# Designing a minibinder against a DUF3168 protein

The target is a DUF3168 domain-containing protein from Lactobacillaceae.

Target sequence: MSPEEDLLLSVKQCLRALNVPVYDFGQQRPTKFPQIVVSLQNEQEQTDIKVLDYFLGTVAVDVYTDVANVGQAYALGRQIANAMQRLKLAEWSSKYDSSSMRKLSDNSLEGRPLTRLAYLFDIFVYGK

Starting binder sequence: SEEAERAERAIAQKEEYIRRLEQEKREKERSGSPFDPEEYARELERNRRVLGFLFWLQELLAAA

Folding the sequences together gives this model.
């Protein structure tokens, strides 16, 4: 299993434990909230070091709630951040590096404003 | 071990790359050539984080 595949699958499985639906970016999703949406950012692998197999992955995790439930979004965000710091992959090893969060408004659904918490997690993935 | 030696070489290569980036930034500042200083800052930041990871990995391998 590639390091990118292991990272993405492990994140999705880890976050499903929060009992909120977890979707891939671009997957068709119902208009029911809360939702967690996960994607791996398109970054080139670190190839300037030919002698080690490692990869710095940036995982985007978005939490969507109705704006009336912004407190739920923040609570889920804290749970997500804690889970990502303890993340374990199936075949590869990982080292948590850093995270960031932006709170955004999402008005893509007419008449139904949403809160979006947009997290980025940087995680090193390496061989044993 | 071979992996610890590989980590040492990777550290040296990354340090050289960071030094080259810093030198290139200073040359562009000195010459007044147009460039995006935030792009250099982001690239330096990213590579310093990779270097920190390599030092951490080197310690892990030495303890094994």
């Amino acid at each position: 299993m590639s390091p990118e595949e292991d990272l993405l699958l492990s994140v999705k499985q880890c976050l499903r434990a929060l009992n909120v639906p977890v979707y891939d970016f671009g997957q068709q999703r119902p208009t029911k909230f809360p939702q967690i949406v996960v994607s791996l950012q398109n970054e080139q692998e670190q190839t300037d070091i030919k002698v080690l197999d490692y990869f710095l992955g940036t995982v985007a995790v978005d939490v969507y709630t109705d704006v009336a439930n912004v407190g739920q979004a923040y609570a889920l965000g804290r749970q997500i951040a804690n889970a990502m710091q303890r993340l374990k992959l199936a075949e590869w090893s990982s080292k948590y590096d850093s995270s960031s969060m932006r709170k955004l408004s999402d008005n893509s659904l007419e008449g139904r404003p949403l809160t979006r918490l947009a997290y980025l997690f940087d995680i090193f993935v390496y061989g044993k | 071990s071979e992996e610890a030696e590989r980590a040492e070489r990777a550290i040296a290569q990354k340090e050289e790359y960071i030094r080259r980036l810093e030198q290139e930034k200073r040359e562009k500042e000195r010459s007044g050539s147009p460039f995006d200083p935030e792009e250099y800052a982001r690239e330096l930041e990213r590579n310093r984080r990779v270097l920190g990871f390599l030092f951490w990995l080197q310690e892990l391998l030495a303890a094994a």

All structures and effects described here come from computational predictions assessed at the binding interface, and none is measured.

## R to K at position 6, L to A at position 61

What comes of shortening one side chain in each binder helix? The mutant scores about level with the starting design, which remains the reference. In the first helix, R6 rests against the target's V51 and L52, while K6 only grazes them. The binder's A10 also shifts from target I49 to L52. Position 61, in the second helix, makes no lasting contact in either form.

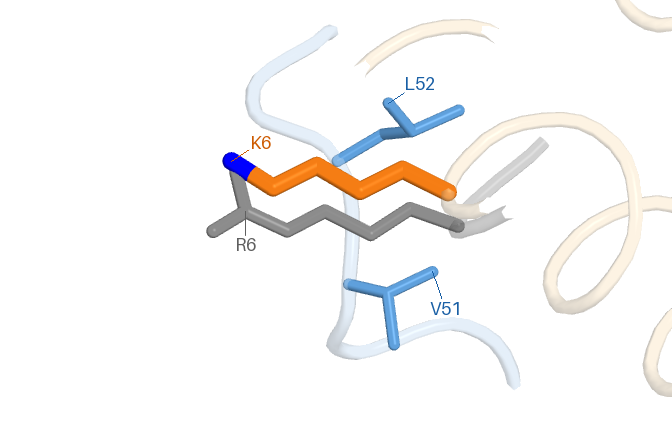
R to K at position 6 near target V51 and L52, with the old side chain gray, the new one orange and target residues blue. Dashes in these pictures mark polar contacts in a single prediction; the discussion ignores those that don't recur across predictions.

## E to R at position 3, E to K at position 43, V to A at position 50

How does the binder fare with two charge reversals and a smaller hydrophobic residue? Predicted affinity rises, and all three replacements enter the reference. Where E3 only brushes target L52, R3 hydrogen-bonds to the backbone of target G127. Binder position 43 has no steady partner before or after.

A50 keeps valine's contact with target F124 but gives up target Y54, which the binder's L54 now meets. Binder Y17 and L57 gain contacts with target T47 and L52, while R6 leaves L52. The smaller residue may let the helix settle differently, though its contribution is not isolated.

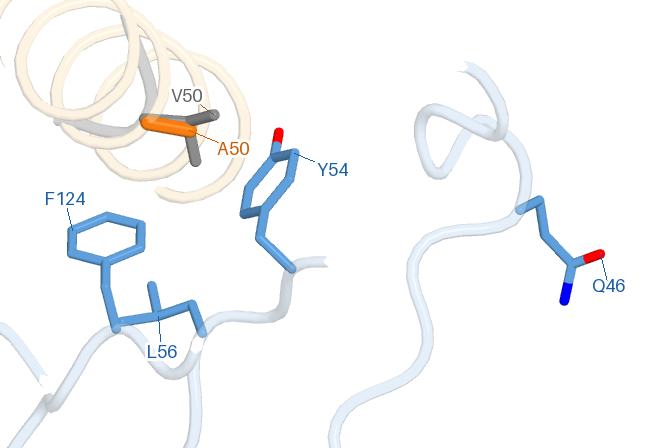
V to A at position 50, with target Q46, Y54, L56 and F124.

## A to Y at position 10, A to M at position 50

Is there room for larger residues at two interface alanines? The modelled interface deteriorates sharply. Y10 trades target L52 for V51 and Y54 and hydrogen-bonds to D53, while M50 reaches target Y54 and L56 as well as F124. The binder's R6 gains a salt bridge to target D53 but loses V51, and its L57 loses target L52. The added bulk may push the helices out of position, so extra contacts need not mean a better fit.

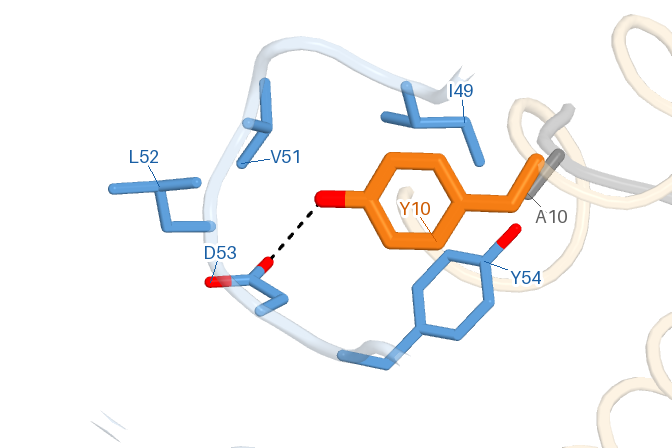
A to Y at position 10, with target I49, V51, L52, D53 and Y54.

## R to G at position 6, R to V at position 49

Can the binder spare two arginines? This mutant is predicted to bind far worse. In the second helix, R49 forms salt bridges with the target's D97 and D122 and a hydrogen bond with S98. V49 offers only packing against target F124, and leaving those acids without this partner is a likely cost. G6 also loses the packing on target V51, and glycine tends to destabilize a helix.

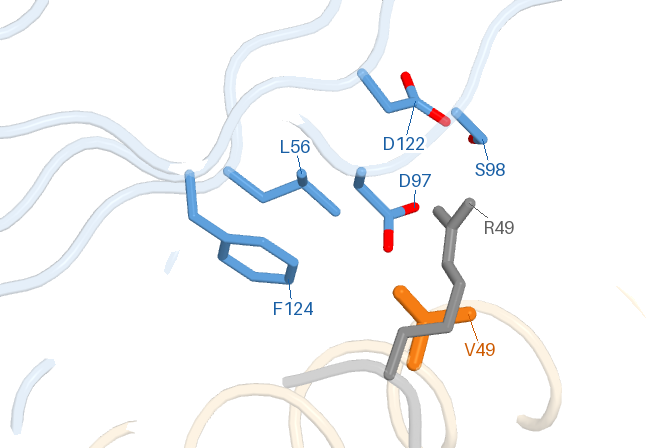
R to V at position 49, with target L56, D97, S98, D122 and F124.

## Q to E at position 13, R to K at position 46, L to Y at position 54

What follows from a new acid, a shorter base and a new aromatic ring? The mutant scores far below the reference, and the prediction cannot place it reliably on the target. In the reference, binder Q13 skims target V51, R46 forms salt bridges with target E43 and E45, and L54 lies against target Y54. Crowding by the new tyrosine or weaker charge pairing could be responsible, but there are no trustworthy new contacts to check.

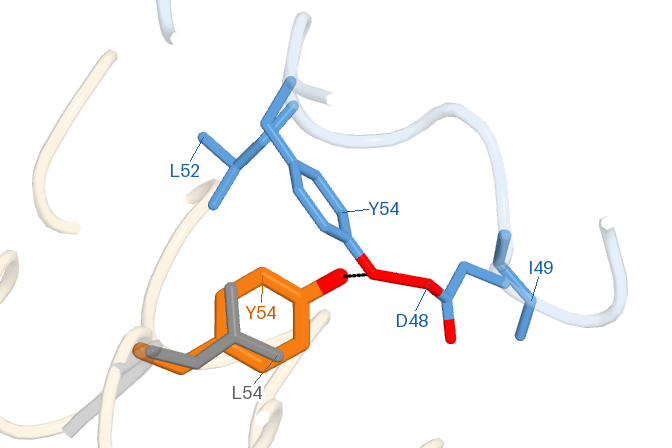
L to Y at position 54, with target D48, I49, L52 and Y54.

## A to I at position 7, R to I at position 9, R to Y at position 42

What do two isoleucines in the first helix and a tyrosine in the second bring? The modelled interface improves, and this mutant becomes the reference. A7 and R9 hardly reach the target's L52 and V51, whereas I7 and I9 pack against them, respectively. Branched hydrocarbon side chains plausibly suit this hydrophobic loop.

Y42 lightly touches target N42, where arginine has no steady contact. The binder's R46 gains packing on target L56, while its Y17 and L57 lose target T47 and L52. The gain belongs to the three replacements together.

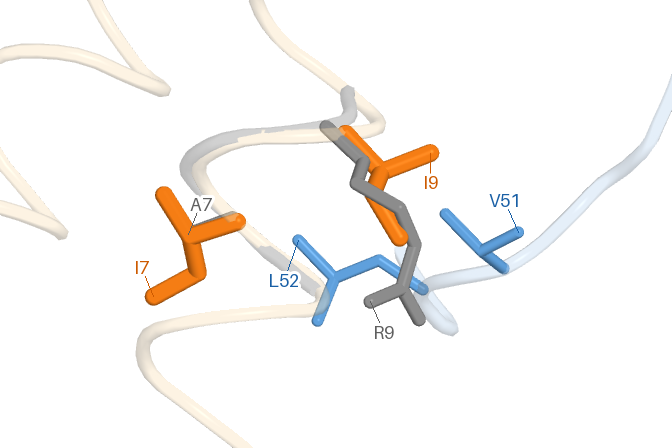
R to I at position 9 and A to I at position 7, with target V51 and L52.

## E to R at position 5, E to R at position 16

Does more positive charge on the first helix matter? The pair is predicted to be tolerated, with no clear gain, so the reference stays. Neither position holds a contact with the target as glutamate or arginine, which may explain the indifference.

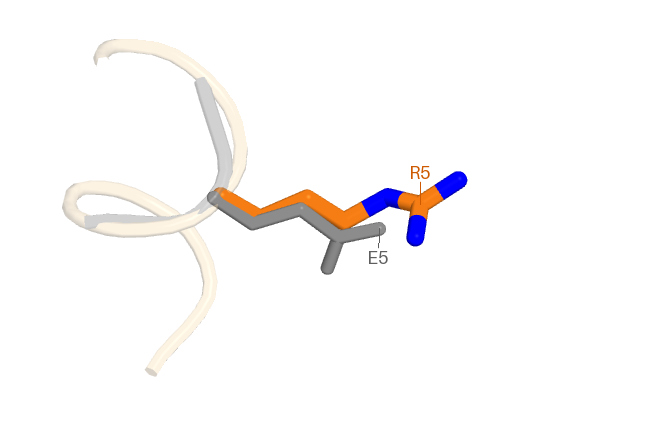
E to R at position 5, with no target residue close enough to draw.

## R to L at position 6, F to I at position 53, L to E at position 57

What happens when the hydrophobic residues are rearranged and an acid is added? Predicted affinity falls steeply, and no dependable binding arrangement emerges. In the reference, R6 only grazes target V51 and L52, but F53 nestles among target Y54, K95, F124 and Y126, and L57 leans on Y126. Isoleucine probably cannot cover this aromatic patch as phenylalanine does, and glutamate would bring charge to a nonpolar contact.

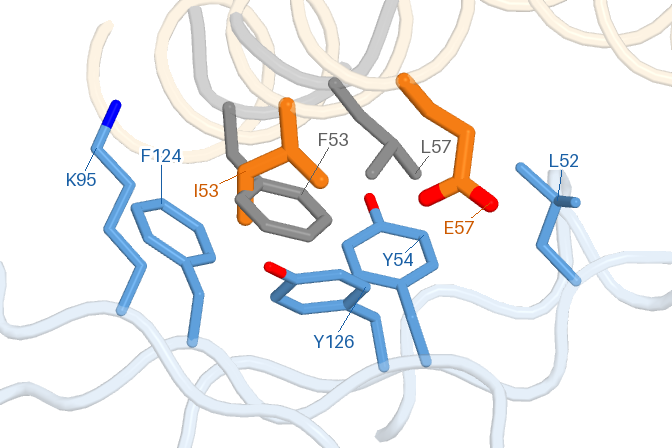
F to I at position 53 and L to E at position 57, with target L52, Y54, K95, F124 and Y126.

## I to W at position 7, Y to L at position 17, R to G at position 20

How does the first helix take a large ring, a leucine and a glycine? The combination is predicted to be very damaging. W7 packs on target L52 just as I7 does, and binder positions 17 and 20 have no steady contact either way. The binder's R3, however, loses its hydrogen bond to target G127. Tryptophan may displace the start of the helix, or glycine may weaken it.

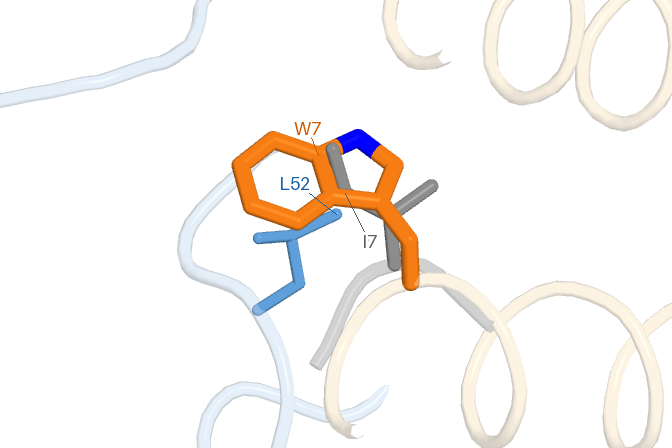
I to W at position 7, with target L52.

## Y to R at position 17, R to K at position 49

What is the effect of adding one arginine and turning another into lysine? The mutant is predicted to bind better, and both replacements are carried forward. K49 preserves arginine's salt bridges to target D97 and D122 and its hydrogen bond to S98, and it adds packing on L56, D97 and F124. The slimmer lysine seems to fit closely while still supplying the charge. R17 just reaches target E45, where tyrosine has no steady contact, and may also contribute.

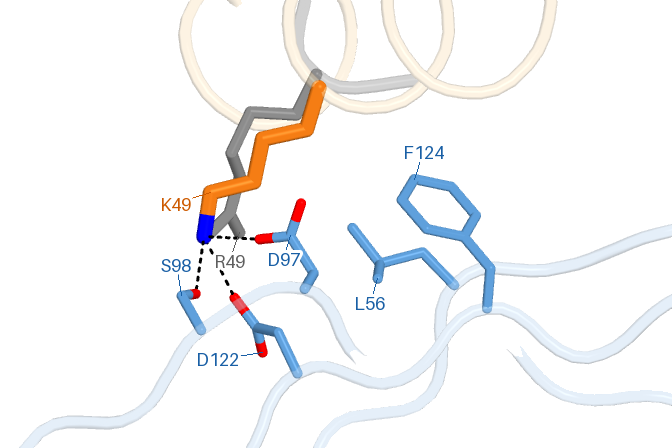
R to K at position 49, with target L56, D97, S98, D122 and F124.

## R to H at position 3, R to K at position 46

Can histidine and lysine stand in for these arginines? The mutant scores below the reference. H3 loses the hydrogen bond to target G127 and merely brushes L52. By this stage R46 hydrogen-bonds to target T58 and the backbone of L56, packs on L56 and pairs with D122. K46 keeps only T58 and D122. Arginine's reach and multiple hydrogen-bond donors probably matter at one or both sites.

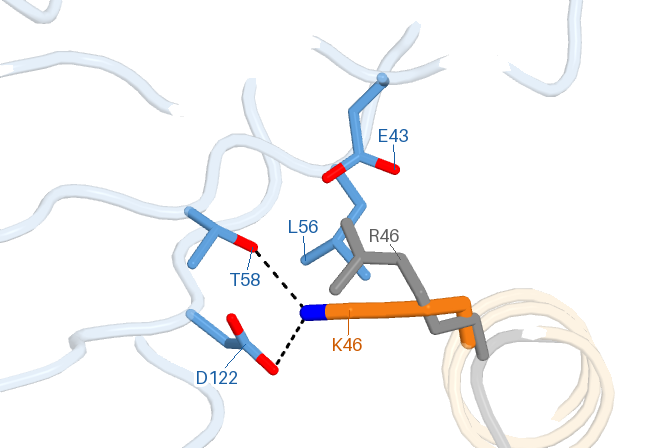
R to K at position 46, with target E43, L56, T58 and D122.

## R to K at position 6, K to R at position 49

What if these two positions swap their basic residues? Predicted affinity falls. K6 packs on target V51 as R6 does. R49 retains the polar links to target D97, D122 and S98 but lacks lysine's packing, and the binder's R46 loses its hydrogen bond to the target L56 backbone. Since lysine at position 6 is tolerated in an earlier mutant, position 49 is the likelier cause.

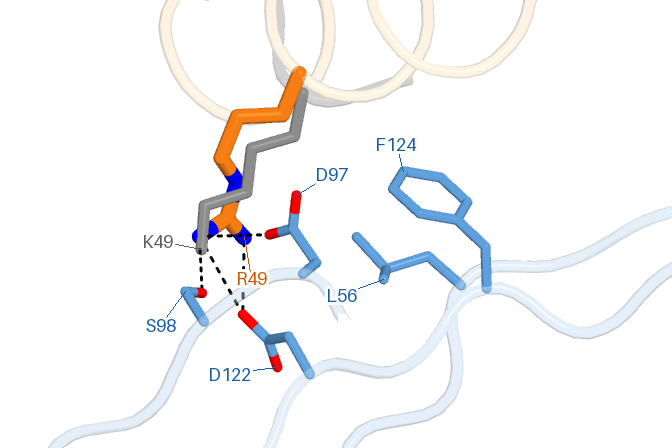
K to R at position 49, with target L56, D97, S98, D122 and F124.

## E to R at position 5, P to A at position 37, K to R at position 49

How does arginine at position 49 fare alongside a charge reversal and the removal of a proline? The modelled interface deteriorates. Binder positions 5 and 37 have no steady target contact before or after. R49 keeps both salt bridges but loses lysine's packing and the hydrogen bond to target S98. Binder R46 again lets go of the target L56 backbone.

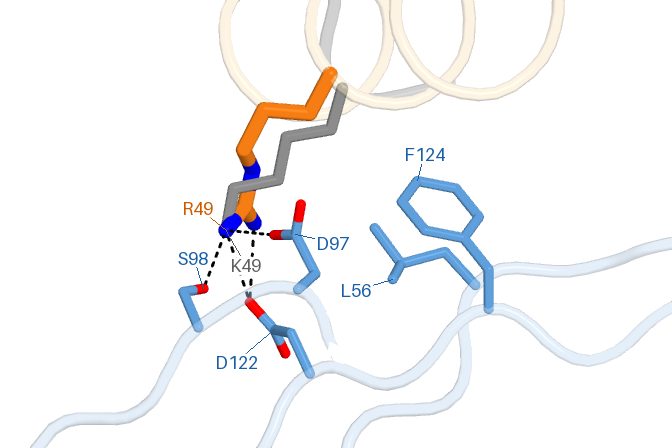
K to R at position 49, with target L56, D97, S98, D122 and F124.

## A to I at position 4, K to R at position 49, G to V at position 52

What about pairing that arginine with two branched side chains? This mutant is predicted to bind worse. Like the residues they replace, binder I4 and V52 find no lasting partner on the target. R49 holds lysine's polar contacts without its packing on target L56, D97 and F124, a plausible source of the decline.

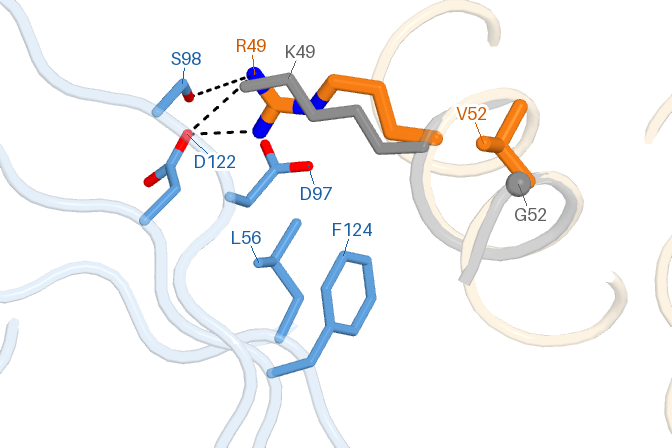
K to R at position 49 and G to V at position 52, with target L56, D97, S98, D122 and F124.

## Q to R at position 23, K to R at position 49, L to Q at position 60

How do two arginines and a glutamine near the binder's end perform? Together they are predicted to be damaging. Binder position 23 makes no steady contact in either form, and Q60 gives up leucine's faint touch on target Y126. R49 once more keeps the polar links while losing the packing.

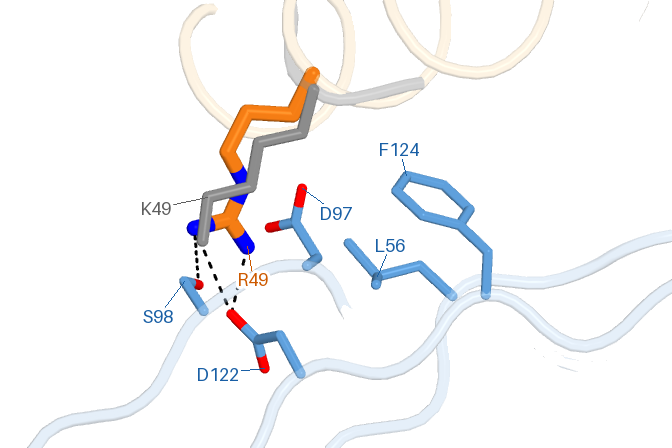
K to R at position 49, with target L56, D97, S98, D122 and F124.

## R to K at position 6, I to A at position 7, K to R at position 49

What if the swap of basic residues comes with alanine at position 7? The mutant scores below the reference. K6 stays on target V51, but A7 scarcely reaches target L52, although binder L57 regains contact there. R49 keeps its salt bridges and loses both the packing and the hydrogen bond to target S98. Every return to arginine at position 49 loses packing and scores lower, which points to a preference for lysine, though the replacement is never tested alone.

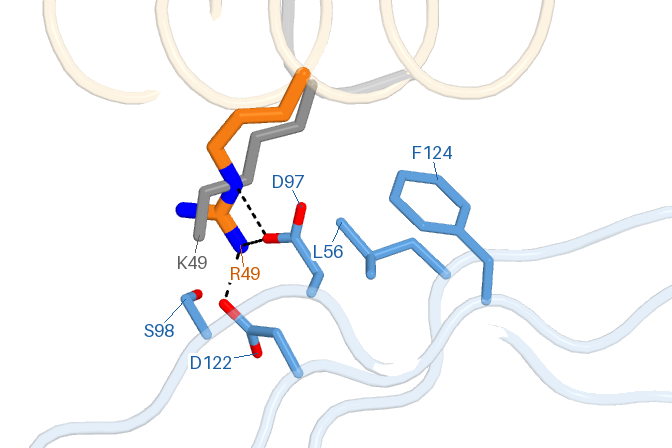
K to R at position 49, with target L56, D97, S98, D122 and F124.

## What this target wants from a binder

The best design is the reference that last acquired R17 and K49, and it also carries R3, I7, I9, Y42, K43 and A50. It is predicted to bind far better than the starting design, with a confidently modelled interface.

Final binder sequence: SERAERIEIAIAQKEERIRRLEQEKREKERSGSPFDPEEYAYKLERNRKALGFLFWLQELLAAA

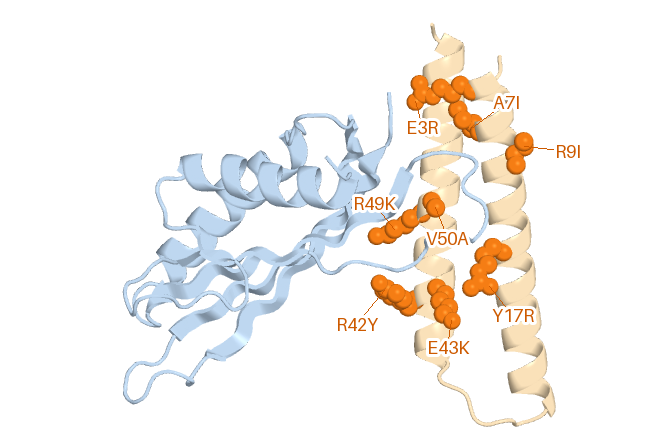
The final complex, with the target pale blue, the binder pale orange and the side chains that differ from the start as orange spheres.

The predictions favor a hydrophobic face on the binder's second helix. F53 covers target Y54, K95, F124 and Y126, with W56 on K95 and Y126, L57 on Y126, L54 on Y54 and a small A50 on F124.

Beside that face, they favor two positive residues. Binder K49 combines packing with links to target D97, D122 and S98, while R46 engages target L56, T58 and D122. Binder Y42 adds a hydrogen bond to target E43 in the final model.

On the first helix, they favor medium-sized hydrophobic side chains against the target's loop, with I7 on L52 and I9 on V51. Binder R6 also rests on V51, and R3 reaches the backbone of target G127.

Judging from combined replacements, the predictions argue against bulky residues at binder positions 7, 10, 50 and 54, glycine in the first helix, and giving up R3, R46 or the charge at position 49. They likewise disfavor losing the ring at position 53 while placing an acid at position 57.